Designing a minibinder for a helicase-associated domain-containing protein

How can a small protein cover exposed oily side chains while also satisfying the charges around them? That is the problem posed by this site on a helicase-associated domain-containing protein from Roseburia, where phenylalanine, tryptophan and methionine share a helical surface with arginines and lysines. All structures here are computed, and each rise or fall in binding is a prediction that no experiment has checked.

Target sequence: MYRNPVREGENKMRLRRIKFWLSVFEMKLINLPSICFRKKKWIHYVKKLKQLIEEQNARGEPENRTIKMLQEQMEEWIYSERHLPKKERFFLNKLFLLLE

Starting binder, 82 residues: MKSEIIKKAWKGIEEFKEDLSPEYKEVFRDLKSYILGLDGKKAPDINTKIKLMEALGEALDKDLSAEELREAVKKIIEEAKQ

This is the structural model for those sequences.
Amino acid sequence: MYRNPVREGENKMRLRRIKFWLSVFEMKLINLPSICFRKKKWIHYVKKLKQLIEEQNARGEPENRTIKMLQEQMEEWIYSERHLPKKERFFLNKLFLLLE
Amino acid sequence: MKSEIIKKAWKGIEEFKEDLSPEYKEVFRDLKSYILGLDGKKAPDINTKIKLMEALGEALDKDLSAEELREAVKKIIEEAKQ
């Protein structure tokens, strides 16, 4: 697979910003008042995404198929979480928009 | 636990700090010192820390100037004192 040197530098910067935003979102998830609505699952998922981005960054890969698969899994969970308070659903939906 | 997440977030930003202007690096350093409670000053509460991290993320995403970031930080800190 051929790597574009200019795009490699830009992609590395993008991944670092995404990792920063995932840390912000992890802190927001930990501090959500709703403990019993799969909070642990979402925190674990954010941690897994941070790990995968770090591994992709270490390998110099521009795209990570596993990140996309985890985004799809996350979408399924948000859809199935109809009982979540509106604020928490809105927050998780914004997390999706950051990862697109 | 929470401080560990914040420390790792700052480490991630520091990995590309060579790409930041000197003015941005200065704001970044001041912000990090405040959030982590360095220099004998009391760190802000967790909600204020999150708002400050959000402001940094927004500034980087929208290519805001260092002065625009500093103004956003100033507003958040002033609101937290009230």

The binder meets the site with helices 1 and 3. Each candidate adds substitutions to the best design so far and is compared with it.

1. Q: What happens with F16W in helix 1 and D30N in helix 2? A: The pair brings a predicted gain and is kept. Binder F16 touches only target R16, whereas the larger W16 lies against target M13, R16, R17 and F20. Binder position 30 has no lasting contact either way, so the broader ring is the likelier cause, although it is not tested alone.

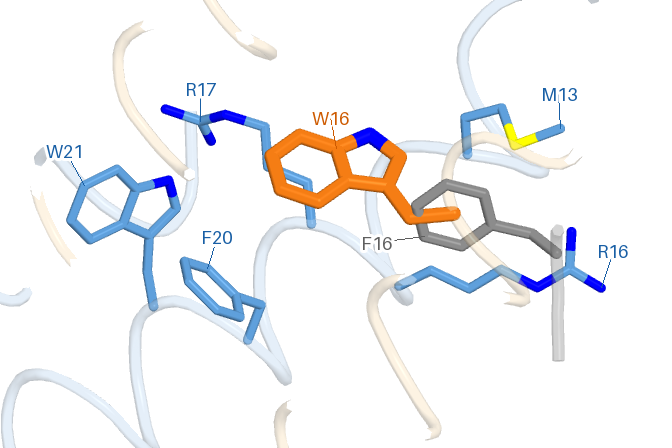
F16W beside target M13, R16, R17, F20 and W21, with the old side chain gray, the new one orange and target residues blue. Only one of the repeated predictions is pictured each time, with dashes for its possible hydrogen bonds; the text follows the consensus of the predictions, so the two can differ.

2. Q: How do I13F in helix 1 and I50L in helix 3 fare? A: Predicted affinity is lower. Binder I13 rests on target F20, but F13 finds no stable partner. Binder L50 keeps target M27 and K28 while losing N31. Isoleucine's branched shape may fit both places better.

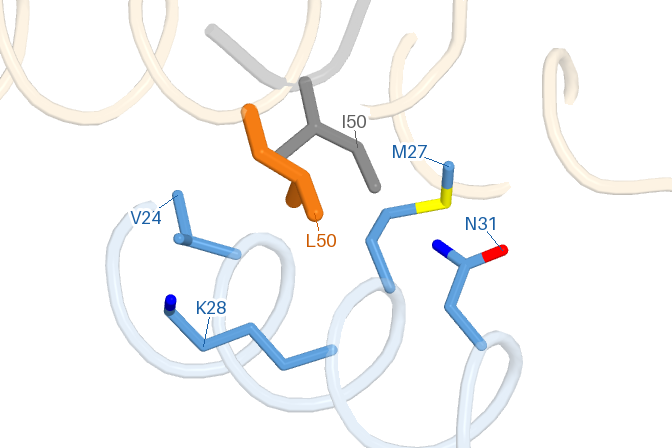
I50L with target V24, M27, K28 and N31.

3. Q: What about W16T together with E54Q in helix 3? A: A large loss is predicted, and the binder has no reliable placement. Threonine is too small to replace the ring of binder W16, and neutral glutamine cannot reproduce binder E54's salt bridge to target K28. Either could be responsible.

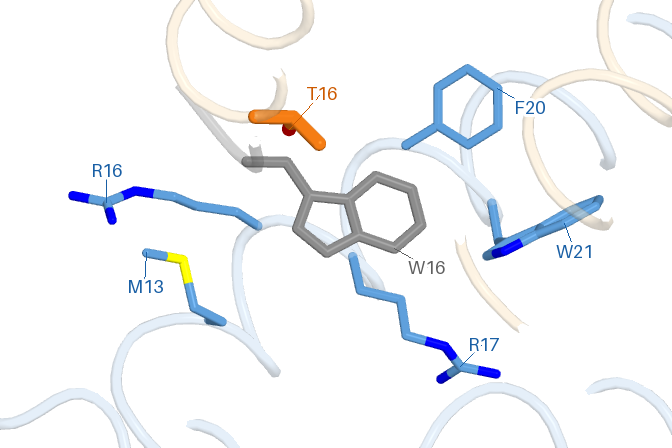
W16T overlaid on the earlier pose, near target M13, R16, R17, F20 and W21.

4. Q: What follows from I6F in helix 1, with N47L and D61Y in helix 3? A: The set is predicted to be very harmful, leaving the binding mode uncertain. Leucine cannot make binder N47's hydrogen bond to target N31. Tyrosine lacks the charge of binder D61, which pairs with target R17 and also hydrogen-bonds to W21. Binder F6 adds bulk where I6 meets target M27.

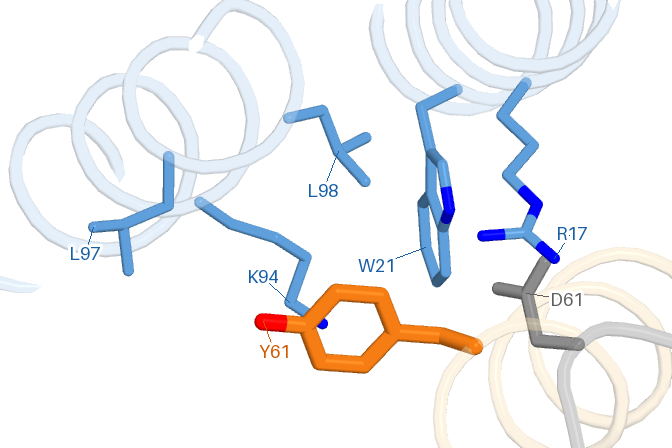
D61Y shown with target R17 and W21.

5. Q: And N47R, I50L and E54Q, all in helix 3? A: Predicted affinity is far lower, with no trustworthy model of the complex. Binder N47, I50 and E54 together hold target M27, K28 and N31. Removing an acid and adding an arginine plausibly suits this basic surface poorly.

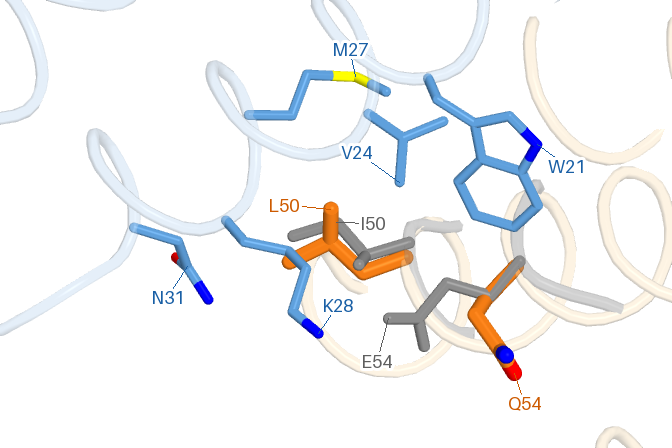
I50L and E54Q superimposed on the earlier pose, with target M27, K28 and N31.

6. Q: How does the binder respond to W16G plus G57E in helix 3? A: The predicted loss is large, and no clear docking emerges. Glycine removes binder W16's whole side chain. Binder G57 just grazes target F20 and W21, so glutamate may force both bulk and charge against those rings.

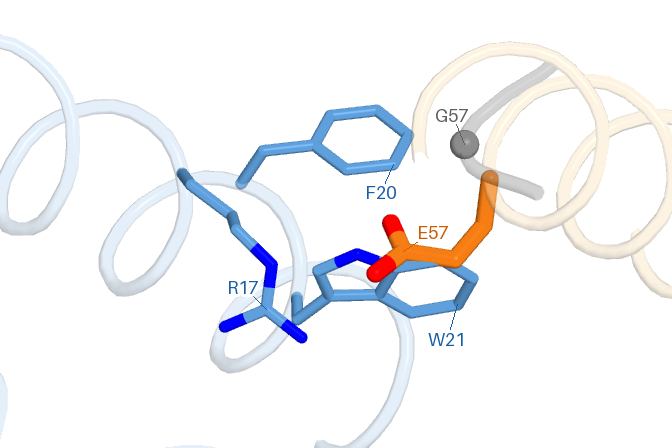
G57E placed on the earlier pose, beside target R17, F20 and W21.

7. Q: What comes of G12Y in helix 1 and I46F in helix 3? A: Predicted affinity is higher, and both are carried forward. Binder G12 has no regular partner, while Y12 lies against target K19 and F20. Binder F46 adds target M27 to the N31 contact of I46. Both rings probably bury more nonpolar surface, even though binder W16 loses target M13.

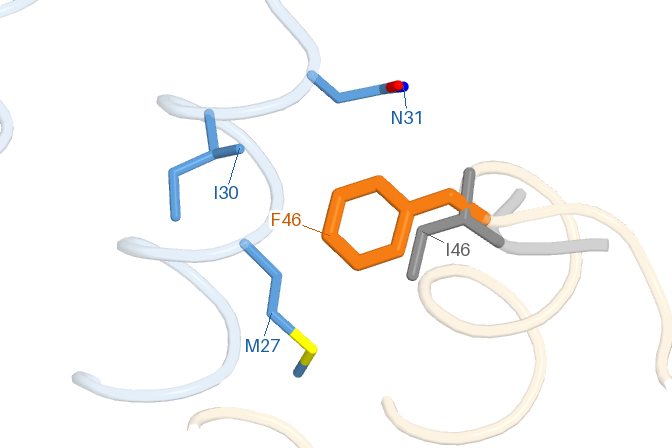
I46F next to target M27, I30 and N31.

8. Q: What if Y12E is combined with M53Y in helix 3? A: These are predicted to be strongly harmful. Binder E12 still touches target K19 but gives up F20, which binder A9 also loses. Binder Y53 adds target M27 to M53's contact with F20. Poorer coverage of target F20 may outweigh that addition.

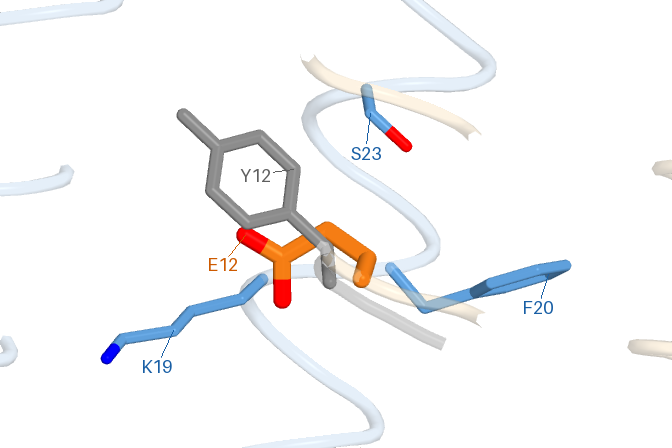
Y12E near target K19, F20 and S23, with the old binder laid onto the new pose.

9. Q: How do K2N, Y12R and W16F, all in helix 1, turn out? A: The result is a large predicted loss. Binder position 2 only brushes target I30 either way, and R12 retains Y12's contacts with target K19 and F20. Binder F16 touches target M13, R16 and R17 but, unlike W16, misses F20, as does A9 now. Exposing that ring may be costly.

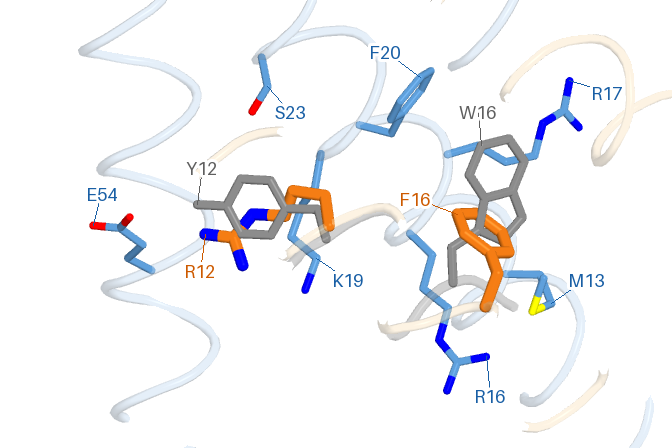
Y12R and W16F among target M13, R16, R17, K19 and F20.

10. Q: What is the effect of E15D in helix 1 with I50W? A: Predicted affinity drops steeply, and the binder's position becomes uncertain. Aspartate shortens binder E15, which only skims target R16. The more drastic change is at binder I50, where tryptophan may not fit against target M27, K28 and N31.

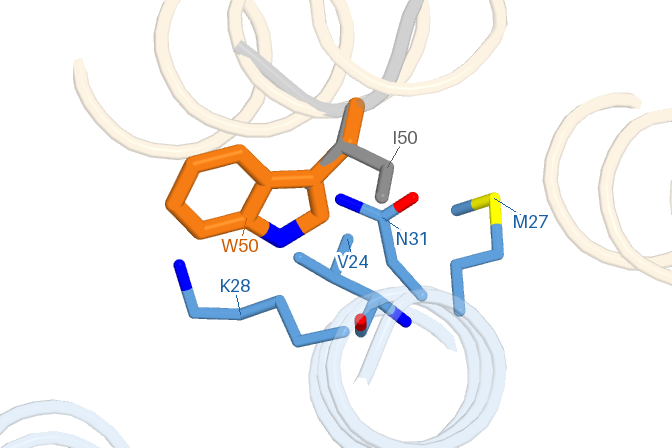
I50W set onto the earlier pose, with target V24, M27, K28 and N31.

11. Q: What about W16F paired with G57P? A: This is predicted to be very harmful, with no dependable arrangement of the two proteins. The ring at binder position 16, which meets target R17 and F20, shrinks. Proline could also distort binder helix 3 where it passes target F20 and W21.

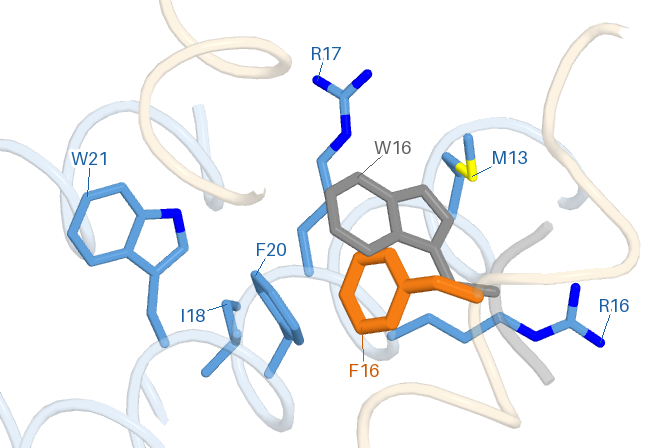
W16F with target R16, R17, F20 and W21.

12. Q: How do Y12R and W16F behave alongside Y34K in helix 2? A: A loss is predicted. Binder R12 forms a salt bridge with target E54, but sits near the like charge of target K19 and leaves F20. Binder F16 and A9 also lose that ring, and I6 loses target M27. Binder position 34 stays out of contact. The new ion pair apparently cannot repay the lost packing.

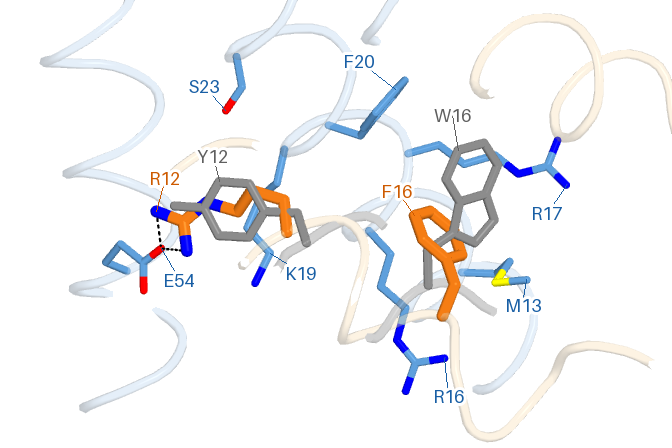
Y12R and W16F near target R16, R17, K19, F20 and E54.

13. Q: What happens with E15M and G57L? A: Predicted affinity is much lower, and no convincing complex forms. Methionine removes the binder's negative charge near target R16. Leucine, though chemically suited to target F20 and W21, may simply need more room than binder G57 leaves.

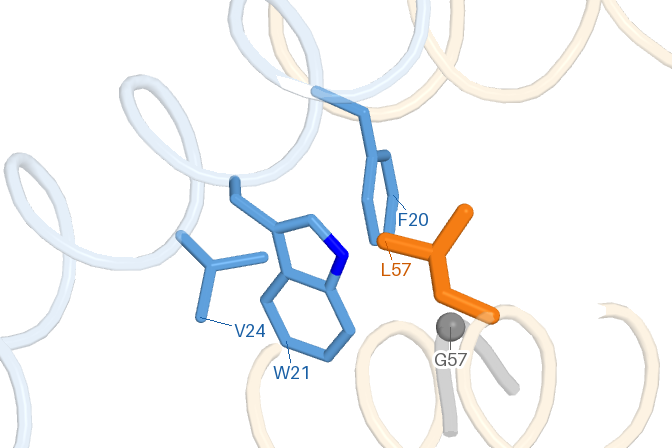
G57L overlaid on the earlier pose, beside target F20, W21 and V24.

14. Q: And F46H with I50P? A: The pair gives a large predicted loss and an unresolved binding mode. Histidine is more polar than binder F46, which rests on target M27 and N31. Proline removes binder I50's packing side chain and a backbone hydrogen-bond donor, probably disturbing helix 3.

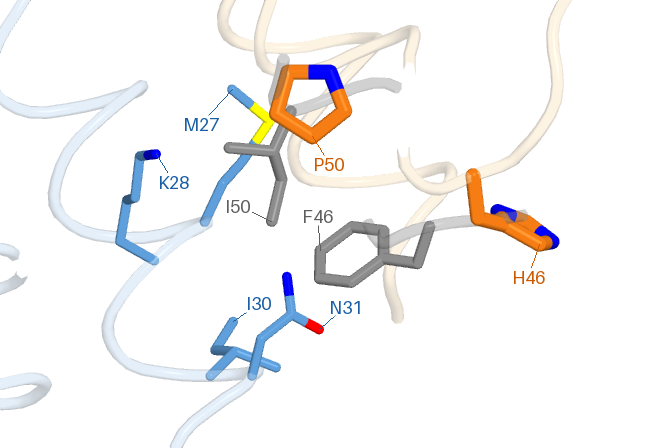
I50P and F46H with target M27, K28, I30 and N31.

15. Q: How does E15W fare with D61Y? A: A heavy loss is predicted. Binder W15 leans on target R16 more than E15 does, and W16 regains target M13. However, binder Y61 only grazes target R17, giving up D61's salt bridge and its hydrogen bond to target W21. Binder E18's salt bridge to target R16 also disappears. The extra packing seems a poor trade for these polar links.

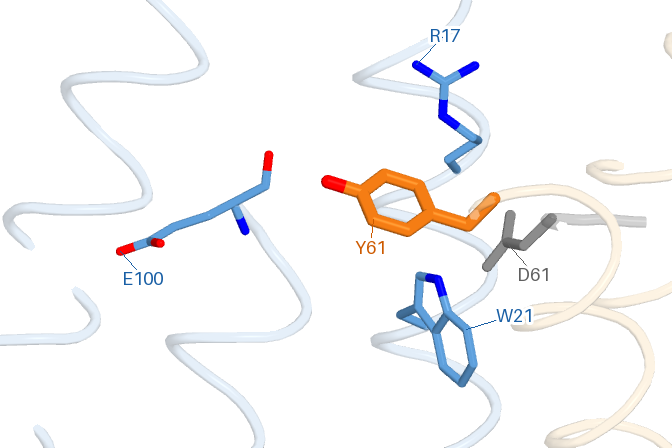
D61Y near target R17, W21 and E100.

16. Q: What do I6V, R29K in helix 2 and K49Q in helix 3 produce? A: They are predicted to be helpful, and all three are kept. Binder V6 touches target M27 just as I6 does, and positions 29 and 49 make no lasting contact. Binder W16 gains target W21, while A9 loosens from target F20. These contacts do not clearly explain the gain.

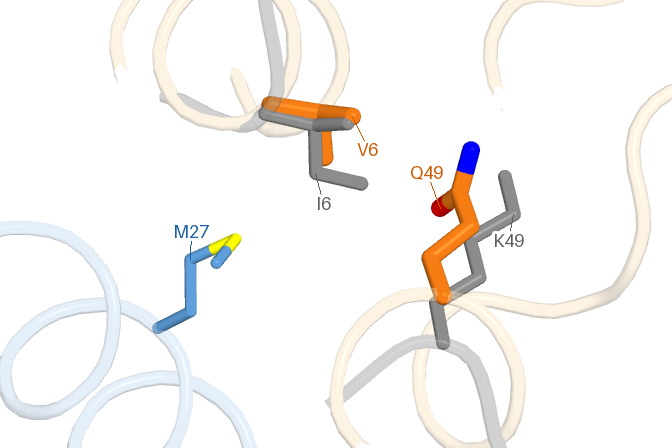
I6V and K49Q shown with target M27.

17. Q: What results from K2W and F46H? A: Predicted affinity is lower. Binder W2 lies on target M27 and I30, where K2 only brushes I30. But binder H46 merely skims target N31, abandoning F46's hold on M27, I30 and N31, and W16 loses target W21. This patch seems to prefer a nonpolar ring at binder position 46.

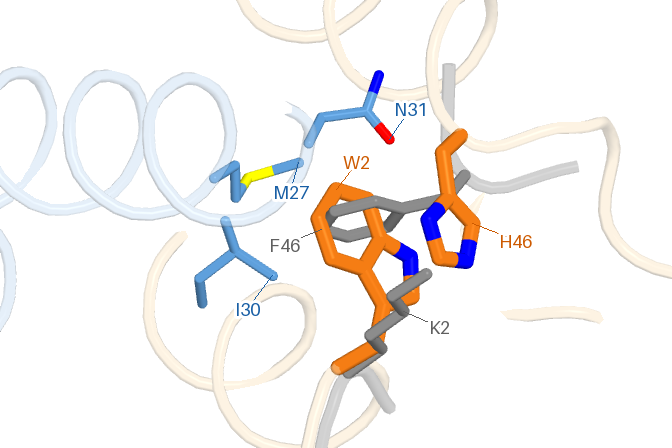
F46H and K2W beside target M27, I30 and N31.

18. Q: What about I13L with L20Y in a binder loop? A: The pair is predicted to be harmful. Binder L13 touches target F20 as I13 does, and binder position 20 remains out of contact. Binder W16 loses target W21, hinting at a small shift, but the cause is unclear.

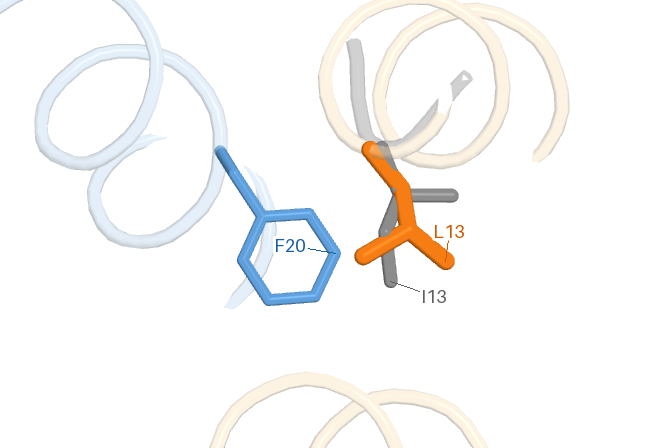
I13L next to target F20.

19. Q: How do I5G and A9L in helix 1 turn out? A: There is a predicted loss. Binder L9 packs against target F20, S23, V24 and M27, far more fully than A9. Yet G5 gives up I5's hold on target E26 and M27, binder V6 and M53 lose M27, and F46 loses target I30. Leucine may push its neighbours away, or glycine may loosen the helix.

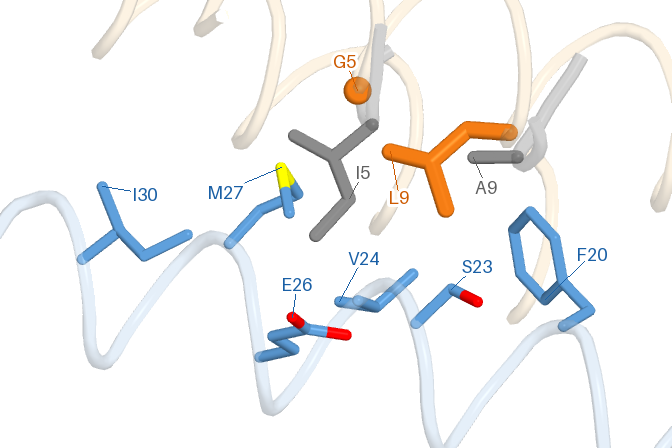
I5G and A9L among target F20, S23, V24, E26, M27 and I30.

The best design overall is candidate 16, which carries I6V, Y12 and W16 in place of G12 and F16, R29K, D30N, I46F and K49Q. Its modelled interface is confident, and its predicted affinity is far higher than the starting binder's.

Final sequence: MKSEIVKKAWKYIEEWKEDLSPEYKEVFKNLKSYILGLDGKKAPDFNTQIKLMEALGEALDKDLSAEELREAVKKIIEEAKQ

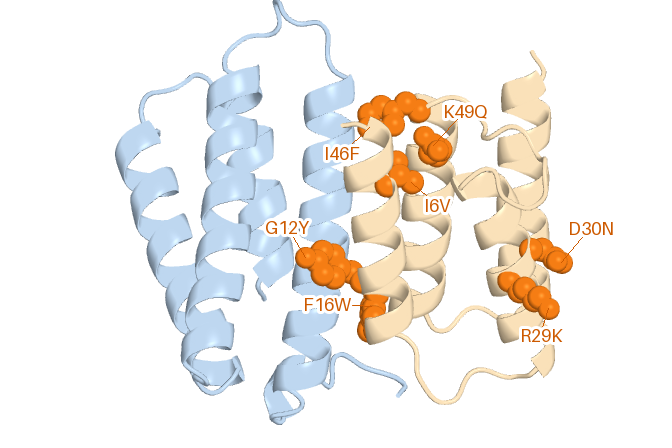
The final complex, with the target pale blue, the binder pale orange and side chains that differ from the start as orange spheres.

What does this target want? The predictions favor broad nonpolar coverage of target F20 and M27. Binder Y12 and W16 supply large aromatic rings around target F20, supported by I13 and M53. Binder I5, V6, F46 and I50 surround target M27. Around this core, the predictions favor acids at binder positions 15, 54 and 61, facing target K19, K28 and R17, and an asparagine at 47 to hydrogen-bond with target N31.

They disfavor shrinking binder W16, placing a charge at 12 or histidine at 46, replacing I13 or I50, removing those acids, and putting anything larger than glycine at 57. Because every candidate combines substitutions, these preferences are inferences from recurring patterns. In these models, a new contact is seldom worth the loss of established packing or a salt bridge.